Fitting a helical minibinder to an aromatic surface on a phage ABA sandwich protein

A protein surface that mixes exposed aromatic rings with charged and amide side chains poses a double problem: a binder must cover the nonpolar groups without depriving the polar ones of hydrogen-bonding partners. The site studied here, on a phage ABA sandwich domain-containing protein from Paenibacillus, was of this kind.

The target sequence was: MIDMSVKDMTDQHLNRVIAELMGYRVVNLNPEWWRNKAYWVLNEPLEERQHIGKGTEDEAWCEAPDYCNDPAASLEVQAAVIELDRVAYVNNLYEACYEFKRVKYSVWDEINIAFLLNASPRQRAEAAYLTLSSQD

The starting design, a 75-residue minibinder, was: SGLSPEEREEREMRIEYNQEAEWLIEQIRKNGKNLEDEDSRHTYFAARSLLRQILRENGQYISSEVKAEALEALR

The predicted pose of the binder on its target:
């Protein structure tokens, strides 16, 4: 069971691993003759936005979407993951939203739907990560 | 010599930024021939991002010849 490891991830770490699974990459451009100057650049998978070079890898990853705290970013990754595997995503979101460990045996009801509609960005990010990382 | 500390620093900045821009132009041209390779593609786009940043933020140090070459590489 790996679900406990996602809940232990910091927001920064979870954002990075989601971005990596979505195709984001950080590239180090540091030729030997450039003194201690390092450039770390975030590349987007669709090349829509070019990011500013940063002095560290972590700074470059901070340019990636903040899935855990930005509602718009969390909804964008939700839409992408639903297109990929809506059944897995909804099940993972249900598990992320249910703190009481209630076992689900039947059709959807209004209470369950309300939990999903009120999911936080962090809960959406956790479900998206679990869905993306289980693709094979 | 005849150079103040400020003039020496500006000369050094011109040398460094022109060398960086030229290297980035080379990376764009080299890796742009092999975009199907994932590493080449990522290097290509990262080099483009940094070259644009240098032109935007430090363009005053870049020679007109290197600027023209950079703009052509970025087309």
């Amino acid at each position: 069971m790996i679900d406990m490891s996602v809940k232990d991830m910091t927001d920064q770490h979870l954002n990075r691993v989601i971005a990596e699974l979505m195709g984001y990459r950080v590239v180090n451009l540091n030729p030997e003759w450039w003194r201690n100057k390092a450039y770390w650049v975030l590349n987007e998978p669709l090349e829509e936005r070019q990011h500013i070079g940063k002095g560290t890898e972590d700074e470059a990853w901070c340019e990636a979407p903040d899935y855990c705290n930005d509602p718009a970013a969390s909804l964008e990754v939700q839409a992408a993951v639903i297109e990929l595997d809506r059944v897995a995503y909804v099940n993972n979101l249900y598990e992320a939203c249910y703190e009481f460990k209630r076992v689900k045996y039947s059709v959807w009801d209004e209470i369950n739907i309300a939990f999903l509609l009120n999911a936080s960005p962090r809960q959406r990010a956790e479900a998206a990560y679990l869905t993306l990382s289980s693709q094979d | 010599s005849g150079l103040s500390p400020e003039e020496r620093e500006e000369r050094e900045m011109r040398i460094e930024y022109n060398q960086e821009a030229e290297w980035l132009i080379e990376q764009i041209r080299k890796n742009g021939k092999n975009l199907e390779d994932e590493d080449s593609r990522h290097t290509y786009f990262a080099a483009r991002s940094l070259l644009r940043q240098i032109l935007r933020e430090n363009g005053q140090y870049i020679s007109s010849e290197v600027k023209a070459e950079a703009l052509e590489a970025l087309r």

All structures were computed rather than measured, and every effect on binding was a judgement drawn from how a structure prediction model rated the interface.

Initially, the binder's first helix laid Gln19, Glu20, Trp23 and Leu24 against a target loop bearing Trp33 and Trp34. Its second helix placed His42, Ala46 and Leu50 across a target surface comprising Arg25, Val27, Leu29, Tyr39 and Val41. A script chose the substitutions, and each round was built on and compared with the best design so far, termed the baseline.

In the first round, the variant carrying Phe45 to Tyr and Ala47 to Phe had a greatly weakened predicted interaction. On the second helix, Phe45 had rested against target Glu47, while Ala47 had only grazed target Leu29. The variant could not be placed on the target with confidence. A ring may have been too bulky at position 47, but neither substitution was tested alone.

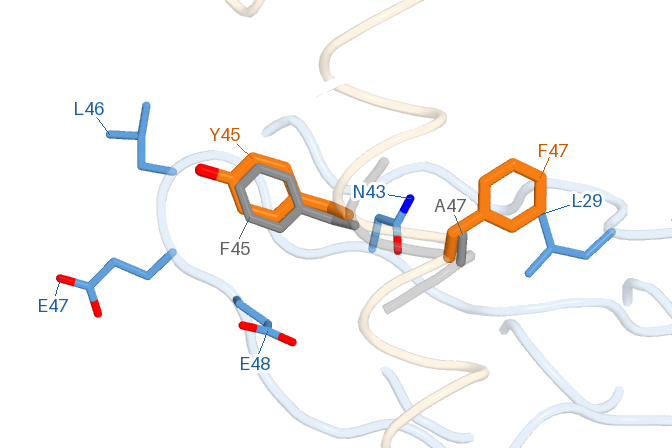
Phe45 to Tyr and Ala47 to Phe near target Leu29 and Glu47, with old side chains gray, new ones orange and target residues blue. The close-ups each come from a single predicted structure, whose polar contacts are dashed; the discussion ignores those that don't recur across predictions.

For His42 to Gln, in the second round, predicted binding moved sharply upward. Both of these second-helix residues lay against target Arg25 and made a backbone hydrogen bond with target Asn43, but glutamine added a further hydrogen bond to Asn43. Its flexible amide probably suited that partner well enough to outweigh the lost contact with target Val27 and the lost salt bridge from binder Glu38 to Arg25. This variant became the baseline.

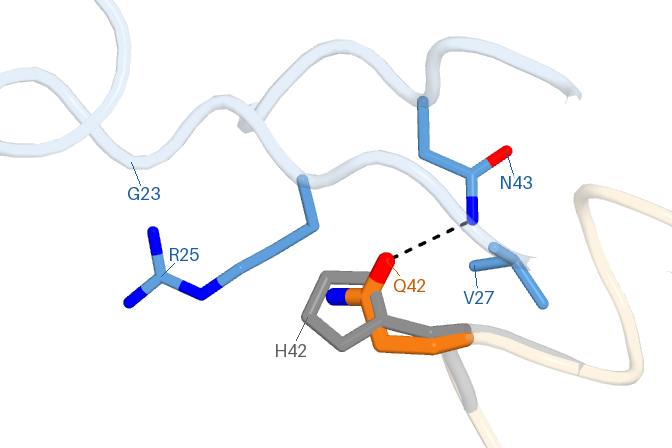
His42 to Gln beside target Arg25, Val27 and Asn43.

When the binder acquired Gln19 to Ile and Gln53 to Val, the complex was predicted to be far less stable, and the pair was discarded. Position 19 still met target Trp33. On the second helix, Val53 touched target Gln50 and Ile52 but could not reproduce glutamine's hydrogen bond to the backbone of target Gly53, a plausible source of the loss.

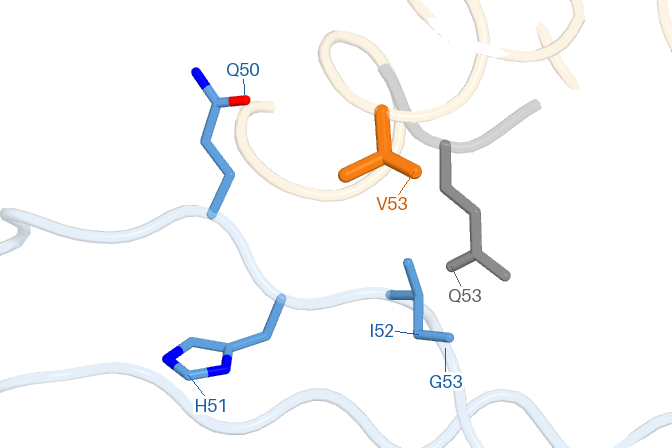
Gln53 to Val beside target Gln50, Ile52 and Gly53.

With Glu20 to Lys and Ser49 to Ile in place, the modelled target was engaged less well than by the baseline, which was retained. Lys20 gained a hydrogen bond to target Tyr39 but gave up glutamate's contact with target Trp33 and its salt bridge to target Lys37. Ile49 leaned on target Val41, which serine had only brushed. The charge reversal near Lys37 may have contributed.

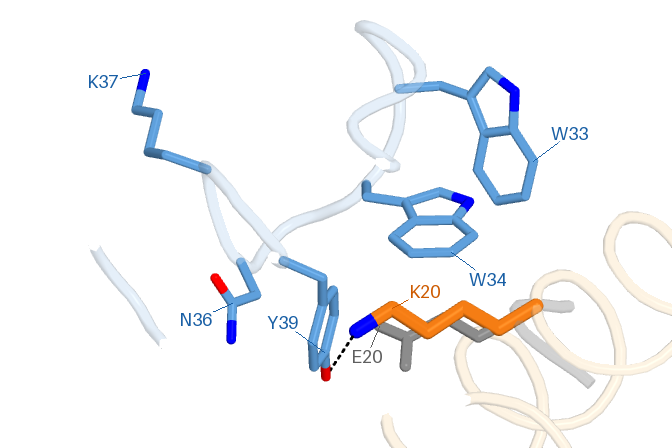
Glu20 to Lys among target Trp33, Trp34, Lys37 and Tyr39.

Upon the substitution Ala46 to Val, the complex was predicted to form far less readily, so alanine stayed. Its methyl group had nestled among target Val27, Leu29 and Val41, whereas the variant yielded no reliable binding arrangement. This hollow apparently had no room for a branched side chain.

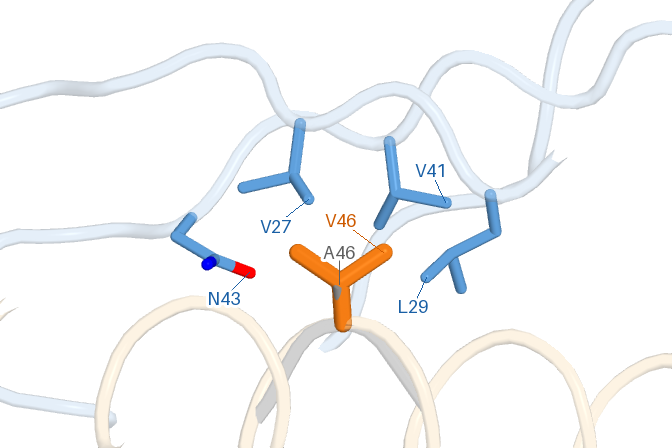
Ala46 to Val, overlaid on the earlier design's pose, with target Val27, Leu29, Val41 and Asn43.

The binder with Glu20 to Met and Ile54 to Val was a stronger predicted candidate than the baseline and replaced it. Met20 gave up the salt bridge to target Lys37 and settled against target Trp34 and Tyr39, where a flexible, nonpolar thioether would suit the rings. Neither residue at position 54 held a steady target contact, so methionine was the likelier contributor, although it was not isolated.

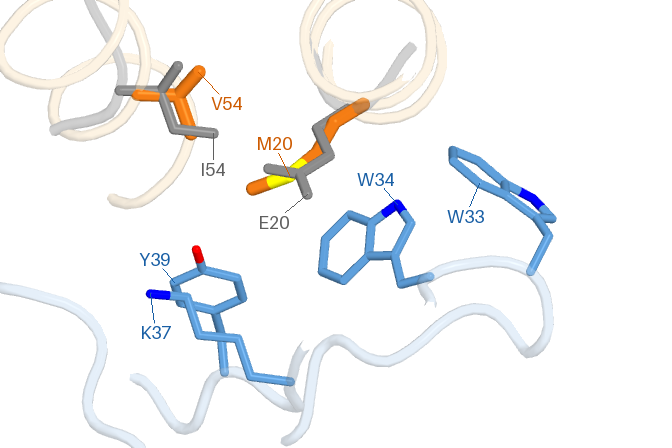
Glu20 to Met and Ile54 to Val with target Trp34, Lys37 and Tyr39.

In the variant combining Gln19 to Arg and Leu50 to Val, the computed interaction was strengthened, and both substitutions were carried forward. Arg19 kept the contact with target Trp33, while Val50 retained target Leu29 and Tyr39 but released Trp34. Binder Gln53 and Val54 now also reached Tyr39, suggesting that a shorter side chain at position 50 may have let the second helix settle against that ring.

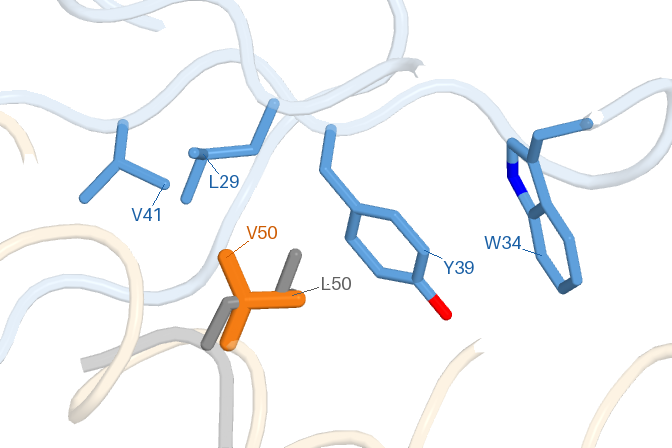
Leu50 to Val among target Leu29, Trp34, Tyr39 and Val41.

For Glu16 to Phe with Val54 to Arg, the direction of predicted binding was steeply downward, and the baseline stood. On the first helix, Phe16 traded a hydrogen bond to target Asn36 for contact with target Trp33. Arg54 hydrogen-bonded to target Tyr39, but binder Tyr17, Gln53 and Glu57 lost their respective holds on target Trp34, Tyr39 and Lys37. Either larger side chain could have displaced its neighbours.

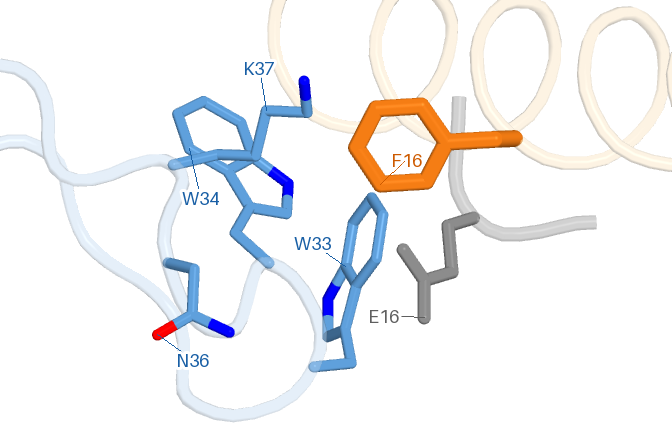
Glu16 to Phe near target Trp33, Trp34 and Asn36.

Given Met20 to Pro and Gln42 to Asn, the complex was expected to be much less stable, and neither was kept. In the current baseline, Met20 reached target Pro31, Trp33, Trp34 and Tyr39; proline, which can also distort a helix, reached only the tryptophans. The shorter Asn42 lacked glutamine's additional hydrogen bond to target Asn43, so both helices may have suffered.

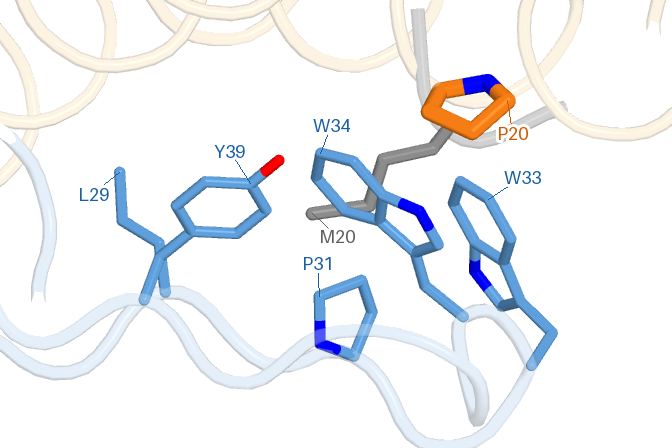
Met20 to Pro among target Pro31, Trp33, Trp34 and Tyr39.

With Thr43 to Asn and Ala47 to Gly, the target was predicted to be engaged about as well as by the baseline, which remained. Before and after, these second-helix positions only skimmed the target around Val27 and Leu29. Binder Ala46 and Val50 lost contact with Leu29 at no evident cost.

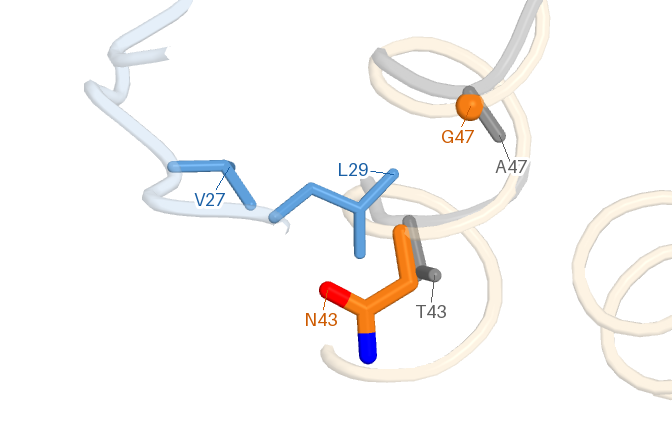
Thr43 to Asn and Ala47 to Gly beside target Val27 and Leu29.

After Leu24 to Pro and Ser49 to Glu, the modelled complex formed far less readily, and the pair was dropped. Glu49 exchanged serine's hydrogen bond to target Gln50 for contacts with target Val41, His51 and Ile52, possibly burying part of its charge. Leu24 had held no steady contact in the baseline, and Pro24 merely grazed target Trp34. Proline may nevertheless have disturbed the first helix, since binder Met20 and Trp23 lost target Pro31 and Leu29, respectively.

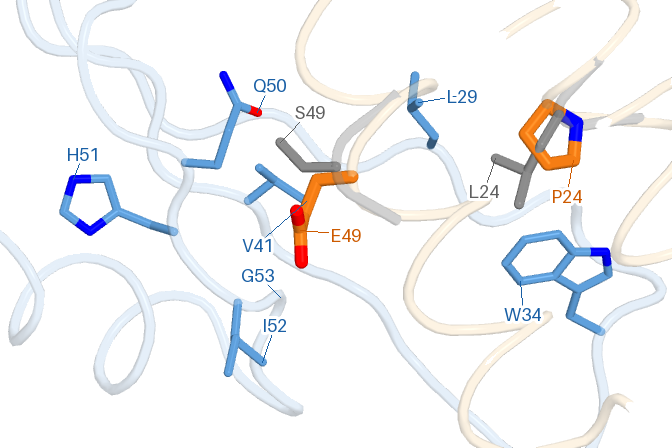
Ser49 to Glu and Leu24 to Pro with target Trp34, Val41, Gln50, His51 and Ile52.

The binder with Glu16 to Ile and Arg52 to Gln was a comparable candidate by prediction and was not adopted. Ile16 lay against target Trp34 instead of bonding to target Asn36, and binder positions 52 and 49 both lost their hydrogen bonds to target Gln50. Those bonds were perhaps worth little in competition with water, or were offset by the new packing.

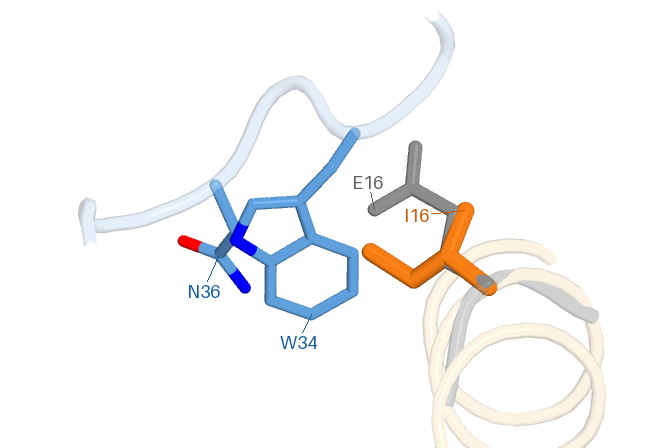
Glu16 to Ile beside target Trp34 and Asn36.

In the Met13 to Phe variant, the predicted interaction was essentially preserved, leaving the baseline unchanged. Both side chains made only glancing contact with target Asn36, so this part of the first helix seemingly offered a ring little to cover.

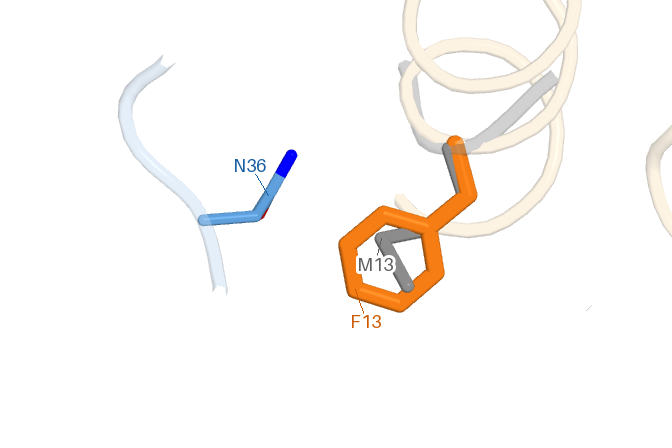
Met13 to Phe near target Asn36.

For Arg56 to Ile, computed binding showed no clear movement, and arginine was retained. Its slight contact from the second helix to target Ile52 disappeared, and the lack of a penalty was consistent with a peripheral position.

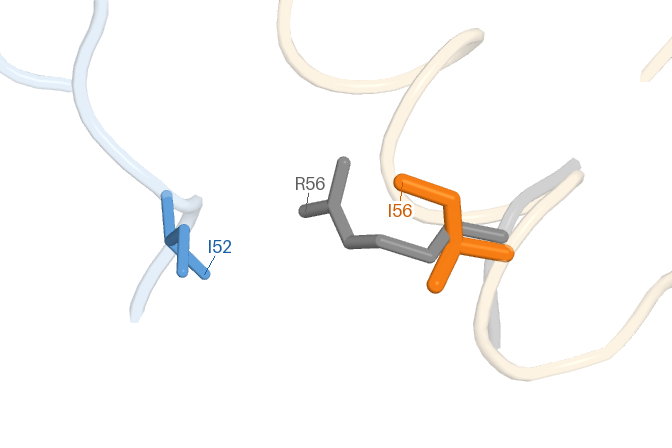
Arg56 to Ile near target Ile52.

Once the binder acquired Glu16 to Ala and Arg19 to Pro, the complex was predicted to be about as stable as before, and the baseline held. Ala16 lost the hydrogen bond to target Asn36, while Pro19 still rested on target Trp33. The contacts did not explain why the helix tolerated proline here.

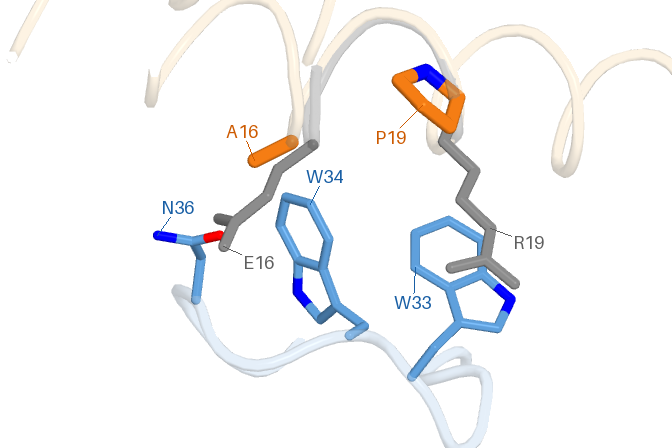
Glu16 to Ala and Arg19 to Pro beside target Trp33, Trp34 and Asn36.

With Glu38 to Ala and Phe45 to Val on the second helix, predicted engagement roughly matched the baseline, which was kept. Ala38 lost a marginal contact with target Arg25. Val45 sat against target Asn43 and Glu47, whereas phenylalanine had by now only brushed Asn43, so the ring appeared dispensable.

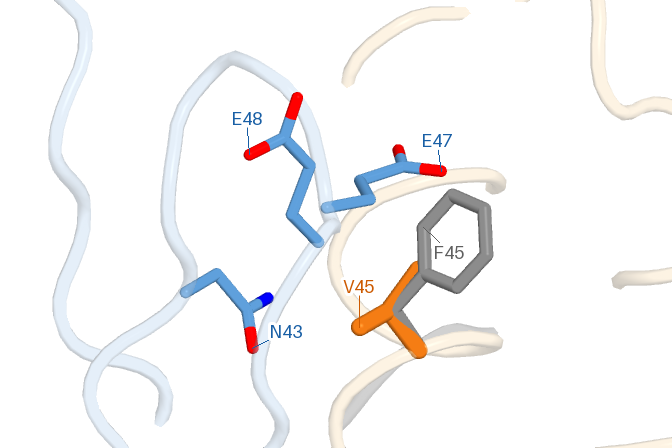
Phe45 to Val beside target Asn43, Glu47 and Glu48.

Upon Met13 to Gln and Phe45 to Pro, the complex was predicted to form about as readily, and neither was carried forward. Gln13 gained a hydrogen bond to target Asn36, while Pro45, like phenylalanine, scarcely met the target. Binder Ser49 switched its hydrogen bond from target Gln50 to the backbone of target His51, and binder Arg52 lost its bond to Gln50, suggesting an adaptable polar edge.

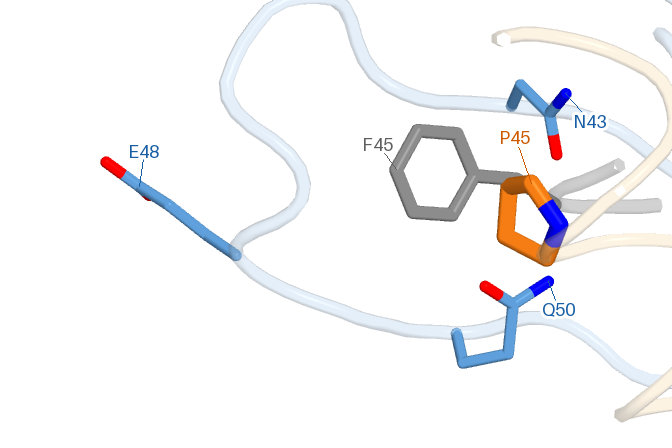
Phe45 to Pro near target Asn43, Glu48 and Gln50.

The best design overall emerged from the seventh round and combined Gln19 to Arg, Glu20 to Met, His42 to Gln, Leu50 to Val and Ile54 to Val. Its interface was modelled with confidence, and its predicted binding was far better than that of the starting design.

Its sequence was: SGLSPEEREEREMRIEYNRMAEWLIEQIRKNGKNLEDEDSRQTYFAARSVLRQVLRENGQYISSEVKAEALEALR

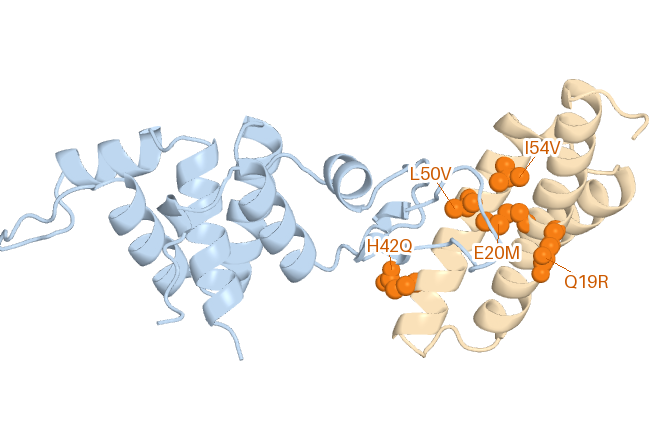
The whole final complex, with the target pale blue, the binder pale orange and the side chains that differ from the start as orange spheres.

The predictions favored a binder that covered the target's aromatic loop with Tyr17, Met20 and Trp23 from the first helix and presented compact nonpolar residues from the second: Ala46 against target Val27, Leu29 and Val41, and Val50 and Val54 against target Tyr39. They also favored flanking glutamines, with Gln42 bonding to target Asn43 and Gln53 to the backbone of target Gly53. Of these preferences, only Gln42 and Ala46 rested on single substitutions. Binder positions 13, 16, 19, 38, 43, 45, 52 and 56 each accepted at least one alternative with little predicted effect.

The clearest thing to avoid, by these predictions, was added bulk at binder position 46. Paired substitutions argued less directly against a large ring at 47, lysine at 20, arginine at 54, isoleucine or glutamate at 49, shorter side chains at 42 or 53, and proline at 20 or 24, although proline was tolerated at 19 and 45.